The surface covered by the binder was a stretch of β-strands and adjoining loops on a HicB-like antitoxin domain-containing protein from a Clostridiales bacterium. Aromatic and aliphatic side chains lay across it, bordered by a strongly acidic loop and by charged residues from near the C-terminus. The binder was a nanobody of 115 residues. Every structure described here, and every gain, loss or tie, was a computational estimate rather than a measurement.

Target sequence: MKKFTYPAVLFYDDEEKCYIIAMFDIGLVTSGETVEQAHNNAREMLDAYLECAYAFETDIPEPSSFDIVCKTHPKEMCVLVESTLNDKNKAV

Starting binder: QVQLQESGGGLVQAGGSLRLSCAASGSSFSTGVRTWYRQAPGKQREWVATMKSDGETLYASSVEGRFTLSRDNAKNTVYLQMNSLKPEDTAVYYCNLFKERQNYWGQGTQVTVSS

This is the structural model for those sequences.
Amino acid sequence: MKKFTYPAVLFYDDEEKCYIIAMFDIGLVTSGETVEQAHNNAREMLDAYLECAYAFETDIPEPSSFDIVCKTHPKEMCVLVESTLNDKNKAV
Amino acid sequence: QVQLQESGGGLVQAGGSLRLSCAASGSSFSTGVRTWYRQAPGKQREWVATMKSDGETLYASSVEGRFTLSRDNAKNTVYLQMNSLKPEDTAVYYCNLFKERQNYWGQGTQVTVSS
Repeated sequence: MKKFTYPAVLFYDDEEKCYIIAMFDIGLVTSGETVEQAHNNAREMLDAYLECAYAFETDIPEPSSFDIVCKTHPKEMCVLVESTLNDKNKAV
Repeated sequence: QVQLQESGGGLVQAGGSLRLSCAASGSSFSTGVRTWYRQAPGKQREWVATMKSDGETLYASSVEGRFTLSRDNAKNTVYLQMNSLKPEDTAVYYCNLFKERQNYWGQGTQVTVSS
């Protein structure tokens, strides 16, 4: 499985009292009570997305430029979400 | 109890436009985080667009510049204006409200874009 890193934006929603994180290239959005939790949840969703894409042999979108995402979203925190480096031992 | 109902789906030619509506009952759409997702056959569900609680909008790269979120608080409704439609936009579109740490889902509305 190839490792992928996607740019994302993260913001705090004052009404819902949580952080929202969105990955634009693969169309994933999730939340968390803390920045770390939202980021970890985004990574888990990215890993699940990639596992599904591999199993069904669907195309995986190319990551956008981090710099371009930051320029187009100056009011949100820009972060990178990297797929896990899971040990690919033959546990399966 | 919160219920969401999508409408406005249908068949349209490539390059055409549609406006989807999501009406809420049992809760106000003037608060919360309002999101559209879509799911095409054989594909995973995809985030399309979000309206933050403060009304600011974010769009997935695949739709930015073509789709526009808006709301009408008097009608308790959120709209997704879809312009310059492509066959790749063919999917069931789902409305979601995230409010009070709960996710509420509509049943979806089919959009089909023919070439």

Residues are numbered sequentially along each chain, without an antibody numbering scheme. In the starting model, binder framework residues Y37 and W47 rested on the hydrophobic patch around target V29, while CDR2 reached target F11, F24 and the charged borders. Each variant was made from the best design so far and compared with it.

The binder bearing E56->L, L58->I and R101->Q was predicted to stick to the target far worse than the starting design. Binder E56 had formed a salt bridge with target K75, R101 another with target E33, and L58 had touched target F11 and F24. No reliable pose emerged. Losing two ion pairs was a plausible cause, though the three changes could not be separated.

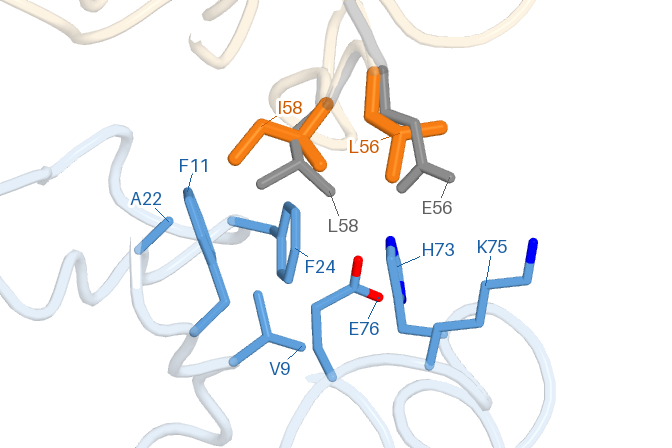
L58->I and E56->L near target F11, F24, K75 and E76, with old side chains gray, new ones orange and target residues blue. Each close-up shows one of several predicted models, with close polar atoms joined by dashes; the discussion ignores those that don't recur across predictions.

Predicted binding after V33->E and K52->R was also far worse, and the binder could not be placed with confidence. V33 had grazed target D13 and E16, so glutamate probably brought like charges together. Arginine kept the charge of K52, but its broader tip may have fitted poorly between target F11 and the salt-bridge partner E76.

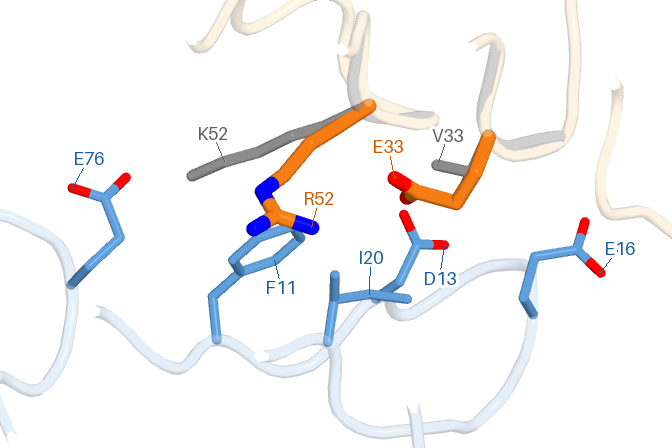
K52->R and V33->E beside target F11, D13, E16 and E76.

Introduced together, F29->S and D54->N gave a predicted affinity that was essentially conserved. Neither binder position made a lasting contact before or after, which suited a neutral result. The starting design was retained.

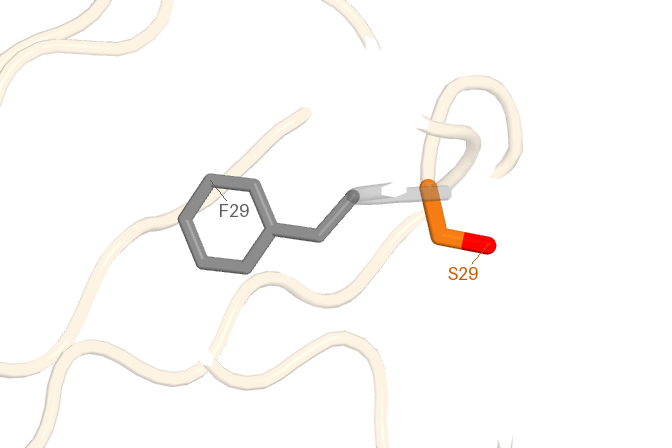
F29->S, with no target residue close enough to be drawn.

With S53->W, E56->K and R101->Y introduced, the computed affinity fell steeply, and no dependable pose remained. The small binder S53 had hydrogen-bonded to target D13 and E15, where an indole might not fit. Lysine at 56 would face target K75 with a like charge, and tyrosine at 101 could not keep the ion pair with target E33.

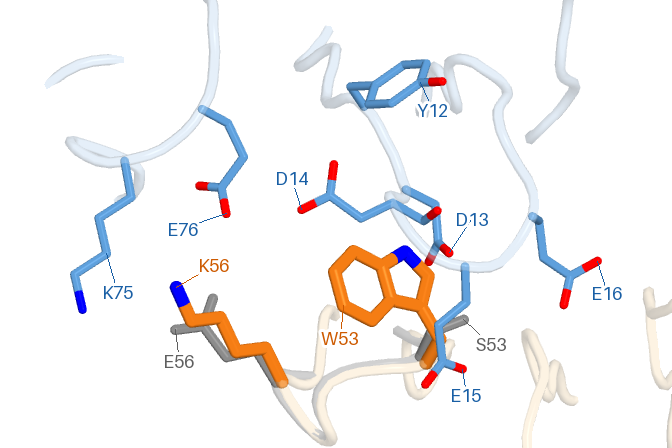
S53->W and E56->K near target D13, E15, K75 and E76.

Binding under T31->R and V33->I was predicted to improve. Binder T31 had simply leaned on target E15, whereas arginine kept that contact and added a salt bridge. Isoleucine, one carbon larger than valine, turned a glancing approach into packing against target D13, E16 and I20. Either change could have helped, and both were carried forward in the new best design so far.

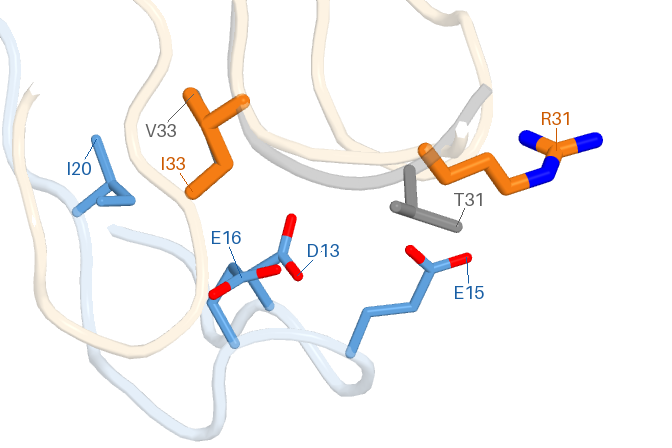
V33->I and T31->R with target D13, E15, E16 and I20.

The binder bearing L58->F and F98->W was expected to hold the target far worse than the best design so far. Binder L58 had lain against target F11 and F24, and F98 against target E16 and C18. Both side chains grew, but without a trustworthy model of the complex, the contacts offered no explanation.

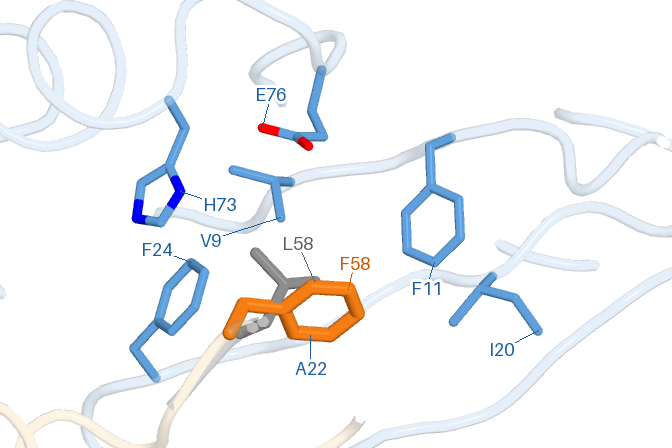
L58->F among target F11, I20, F24 and H73.

Modelled binding after K99->A and R101->Y was worse. Binder K99 had only brushed target E16, and alanine made no regular contact. Tyrosine gave up the salt bridge between R101 and target E33 for a faint touch on E16. Removing two positive charges near acidic residues probably accounted for the decline.

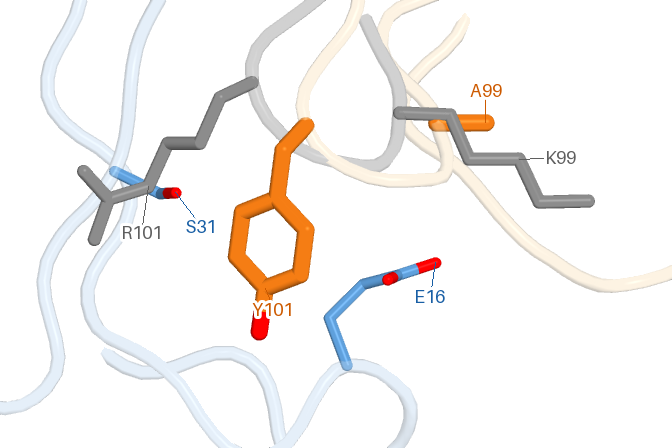
R101->Y and K99->A near target E16 and S31.

The combination of K52->S, S53->R and F98->W gave a predicted affinity that was severely compromised, with no settled pose. Serine was too short and uncharged to replace binder K52 against target F11 and E76. Arginine at 53 matched the acidic loop in charge, but may have been too large for the serine's place beside target D13. The share of W98 was unknown.

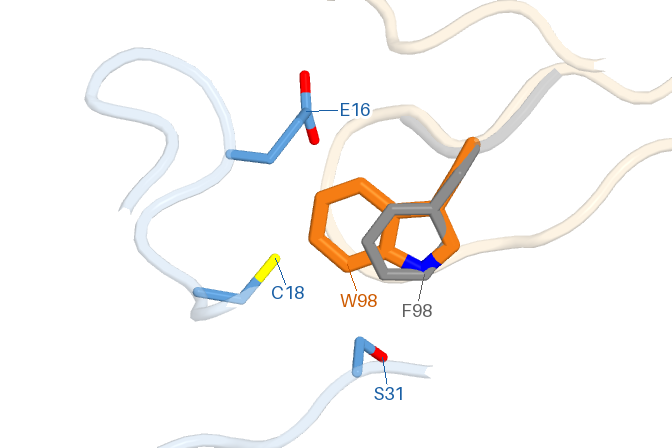
F98->W beside target E16, C18 and S31.

With K52->F, L58->F and K99->R introduced, predicted affinity dropped sharply, and the pose was again uncertain. Phenylalanine at binder position 52 could not form the salt bridge with target E76, and two new rings may have crowded target F11. Position 99 had contributed little contact to begin with.

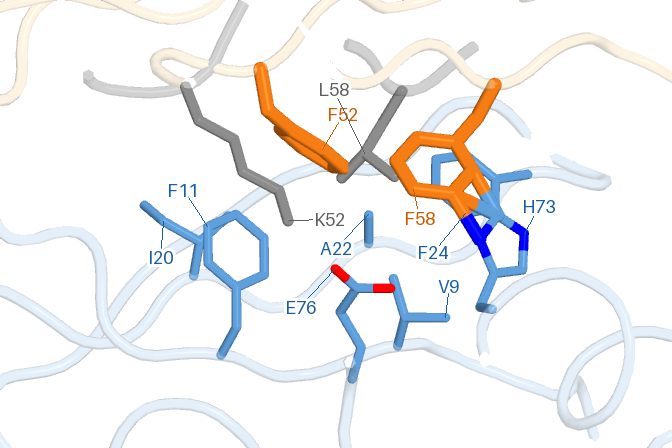
K52->F and L58->F around target F11, F24 and E76.

Binding under R31->K, L58->F and Y59->F was predicted to be impaired. Lysine still touched target E15 but lost the salt bridge, so charge alone did not reproduce arginine's contact. Binder F58 added target H73 to F11 and F24, while position 59 lost its slight touch on F24. The binder shifted, gaining a salt bridge from K99 to target E16 but losing the contact of Y37 with target V29 and the hydrogen bond from Q44 to the backbone of target Y49.

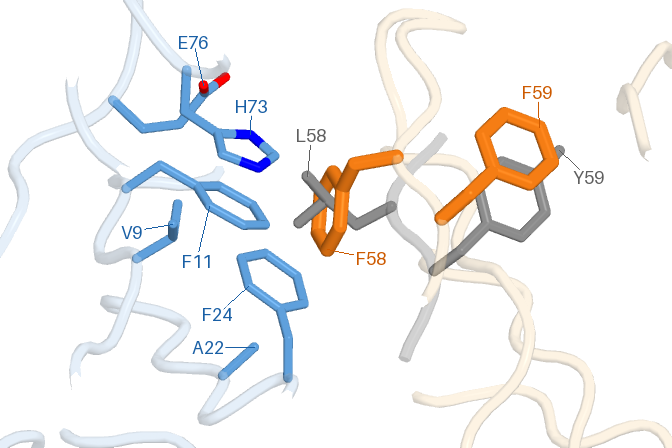
L58->F and Y59->F near target F11, F24 and H73.

The binder bearing R31->H and S53->Y was predicted to stick far worse, and no convincing complex was obtained. Histidine, shorter and mostly neutral, was a poor substitute in the salt bridge with target E15. Tyrosine put bulk where binder S53 had hydrogen-bonded closely to target D13.

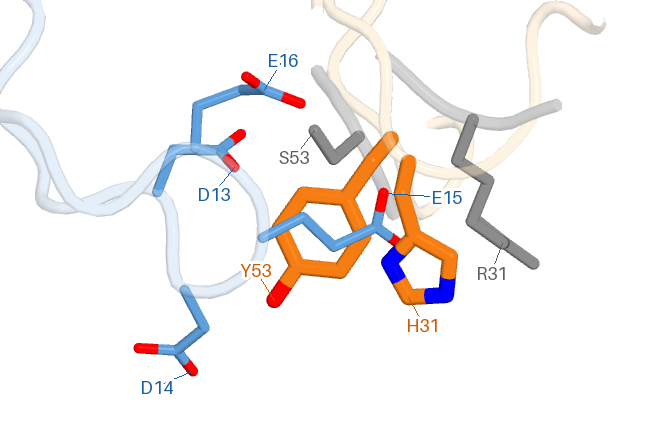
S53->Y and R31->H along target D13, D14, E15 and E16.

Computed binding after R31->T and L58->Y was worse than that of the best design so far. Threonine scarcely reached target E15, and the salt bridge disappeared. Binder Y58 met target H73 and E76 and hydrogen-bonded to the latter, but left F11 and F24. The pose moved, and binder I33 lost target E16. The new hydrogen bond apparently did not repay these losses.

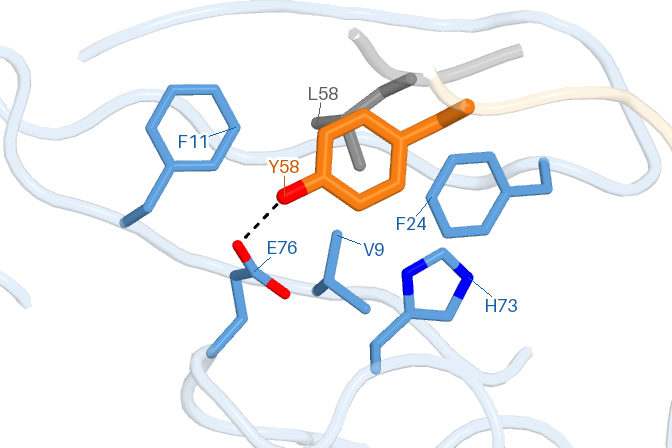
L58->Y with target F11, F24, H73 and E76.

Introduced into the binder, I33->H and S53->Y gave a predicted affinity that was badly compromised. Histidine touched target F11, D13 and I20 and hydrogen-bonded to D13. Tyrosine lay against target D13 and E15 but lost both the backbone and side-chain hydrogen bonds of S53. The binder shifted, and its Y37 and W47 parted from target V29 and A22, respectively, suggesting that the larger residues disturbed the wider fit.

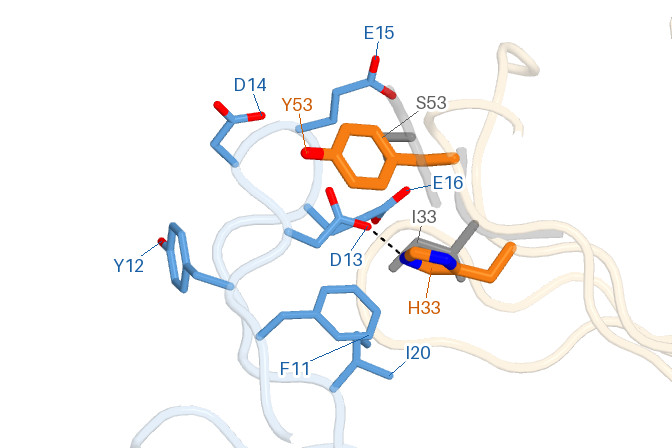
I33->H and S53->Y with target F11, D13, E15 and I20.

With S30->G, D54->R and F98->W introduced, the predicted affinity rose. Binder D54 had made no stable contact, but arginine formed a salt bridge with target D14 and rested against E15. Position 30 stayed clear of the target, and W98 touched target E16 and C18 more lightly than phenylalanine had. Placing a positive charge by the acidic loop was the likeliest benefit, although no variant isolated it. All three changes were kept.

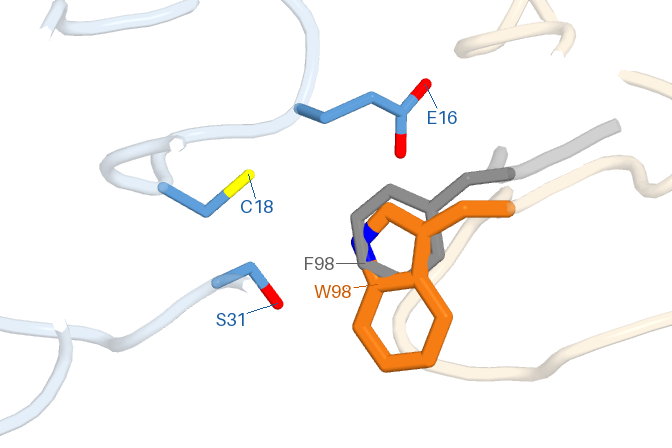
F98->W next to target E16, C18 and S31.

Binding under L58->F and Q102->G was predicted to improve on that design, and both changes were carried forward. Binder F58 kept target F24 and exchanged F11 for H73 and E76, while position 102 remained out of contact. The binder settled differently: I33 left target D13 and E16 for F11, and Y37 left target V29 for F24 and G27. F58 had appeared in three losing variants, once with W98, so its value seemed to depend on the residues around it.

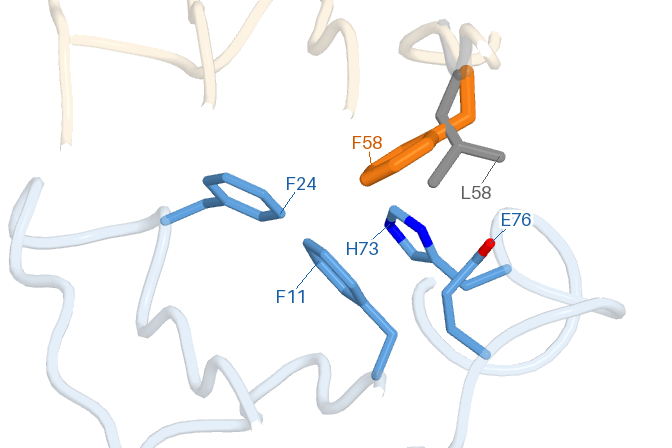
L58->F with target F11, F24, H73 and E76.

The binder bearing T50->Y and E56->Q was expected to stick far worse than the best design so far, and its placement was unresolved. Binder T50 had just skimmed target F24, and there may have been no room for a ring. Glutamine kept the size of E56 but lacked the charge to pair with target K75.

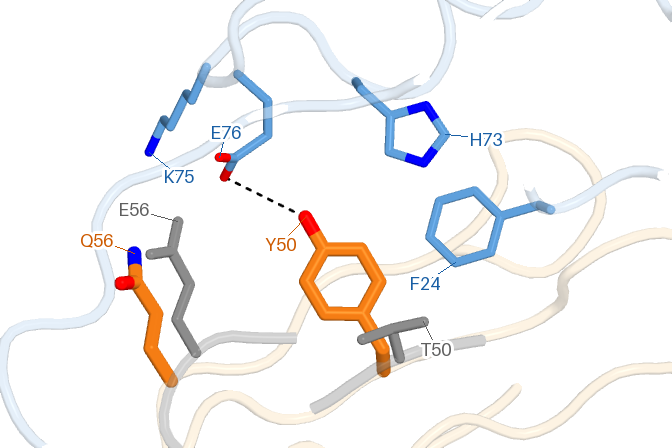
T50->Y and E56->Q near target F24, H73, K75 and E76.

Predicted binding after R54->M and F58->Y was far worse. Methionine lost the salt bridge with target D14 and the packing against D14 and E15, and binder S53 lost its backbone hydrogen bond to target D13. Y58 stayed on target H73 and hydrogen-bonded to E76 but left F24. As in the earlier tyrosine variant, the hydroxyl seemed to draw the ring away from its hydrophobic partner.

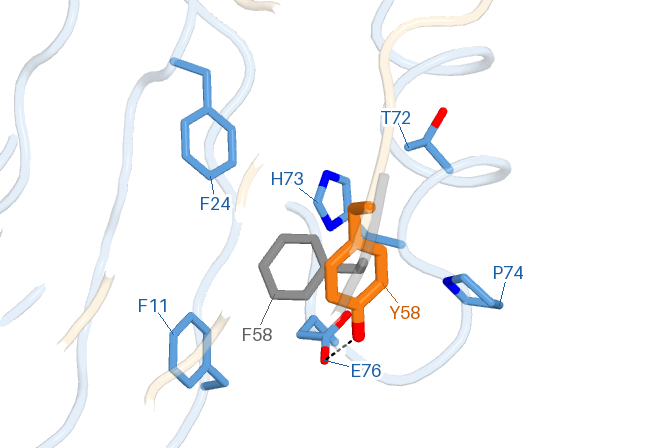
F58->Y beside target F24, H73 and E76.

Together, T35->Y and E56->W gave a computed affinity that was greatly compromised, with no credible pose. Binder T35 already touched target F24, so tyrosine risked a clash. Tryptophan removed the charge that paired with target K75. Every replacement of E56 had come in a strongly losing variant, though always alongside other changes.

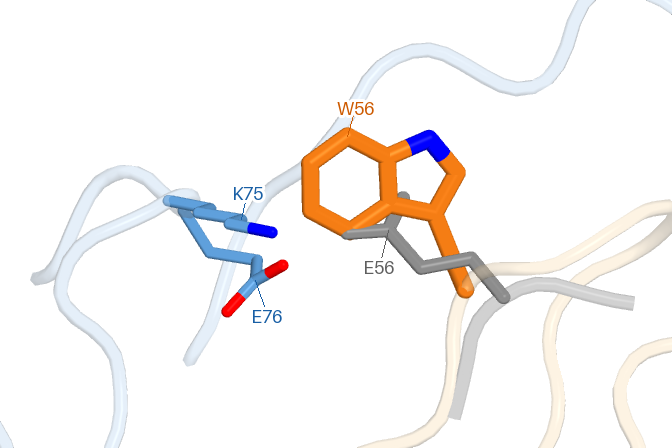
E56->W near target K75 and E76.

With R31->W and I33->F introduced, the predicted affinity fell a long way, and the model gave no firm arrangement. Tryptophan could not maintain the salt bridge with target E15, and phenylalanine may have overfilled the space that binder I33 occupied against target F11 and I20.

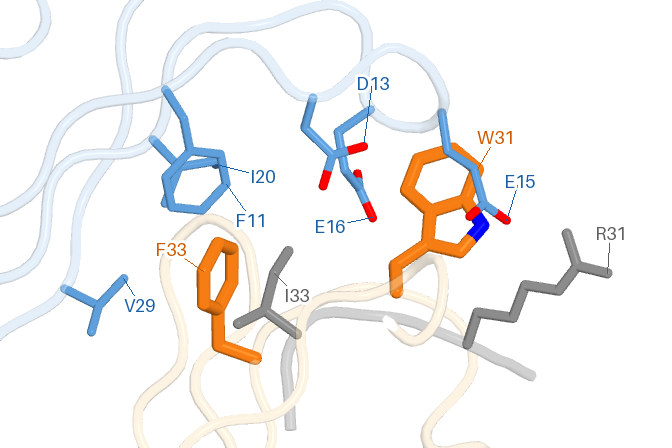
I33->F and R31->W with target F11, E15 and I20.

The best design overall was the one completed by L58->F and Q102->G, which also carried S30->G, T31->R, V33->I, D54->R and F98->W. It was predicted to bind far better than the starting design, with a confidently modelled interface.

Final binder: QVQLQESGGGLVQAGGSLRLSCAASGSSFGRGIRTWYRQAPGKQREWVATMKSRGETFYASSVEGRFTLSRDNAKNTVYLQMNSLKPEDTAVYYCNLWKERGNYWGQGTQVTVSS

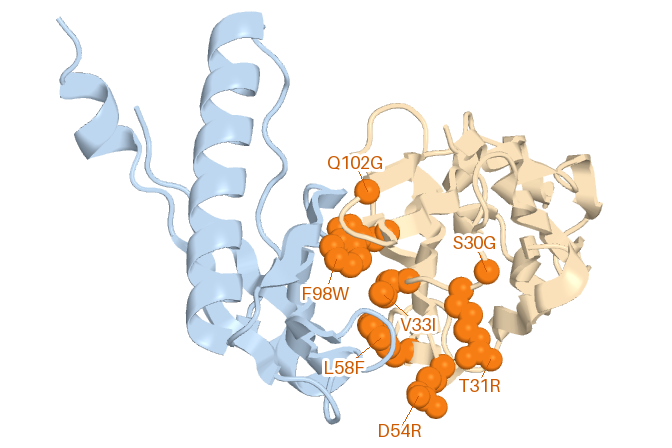
The whole final complex, with the target pale blue, the binder pale orange and side chains that differ from the start as orange spheres.

For this target, the predictions favored matching the charged borders. At the acidic loop, binder R31 and R54 paired with target E15 and D14, while the small S53 hydrogen-bonded to target D13. At the other border, binder K52 paired with target E76 and binder E56 with target K75. Between them, the models favored fitted hydrophobic residues: binder I33 against target F11 and I20, and binder F58, T35, Y37 and W47 around target F24. Binder W98 ended up spanning target E16, C18, I20, V29 and S31, although its own benefit was never isolated.

The predictions argued against disturbing those four salt bridges, even with a side chain of the same charge at binder 31 or 52. They also disfavored bulky residues at 53, acid or rings at 33, and tyrosine at 35, 50 or 58. Since every variant combined changes, these preferences remained inferences, best supported where the same pattern recurred.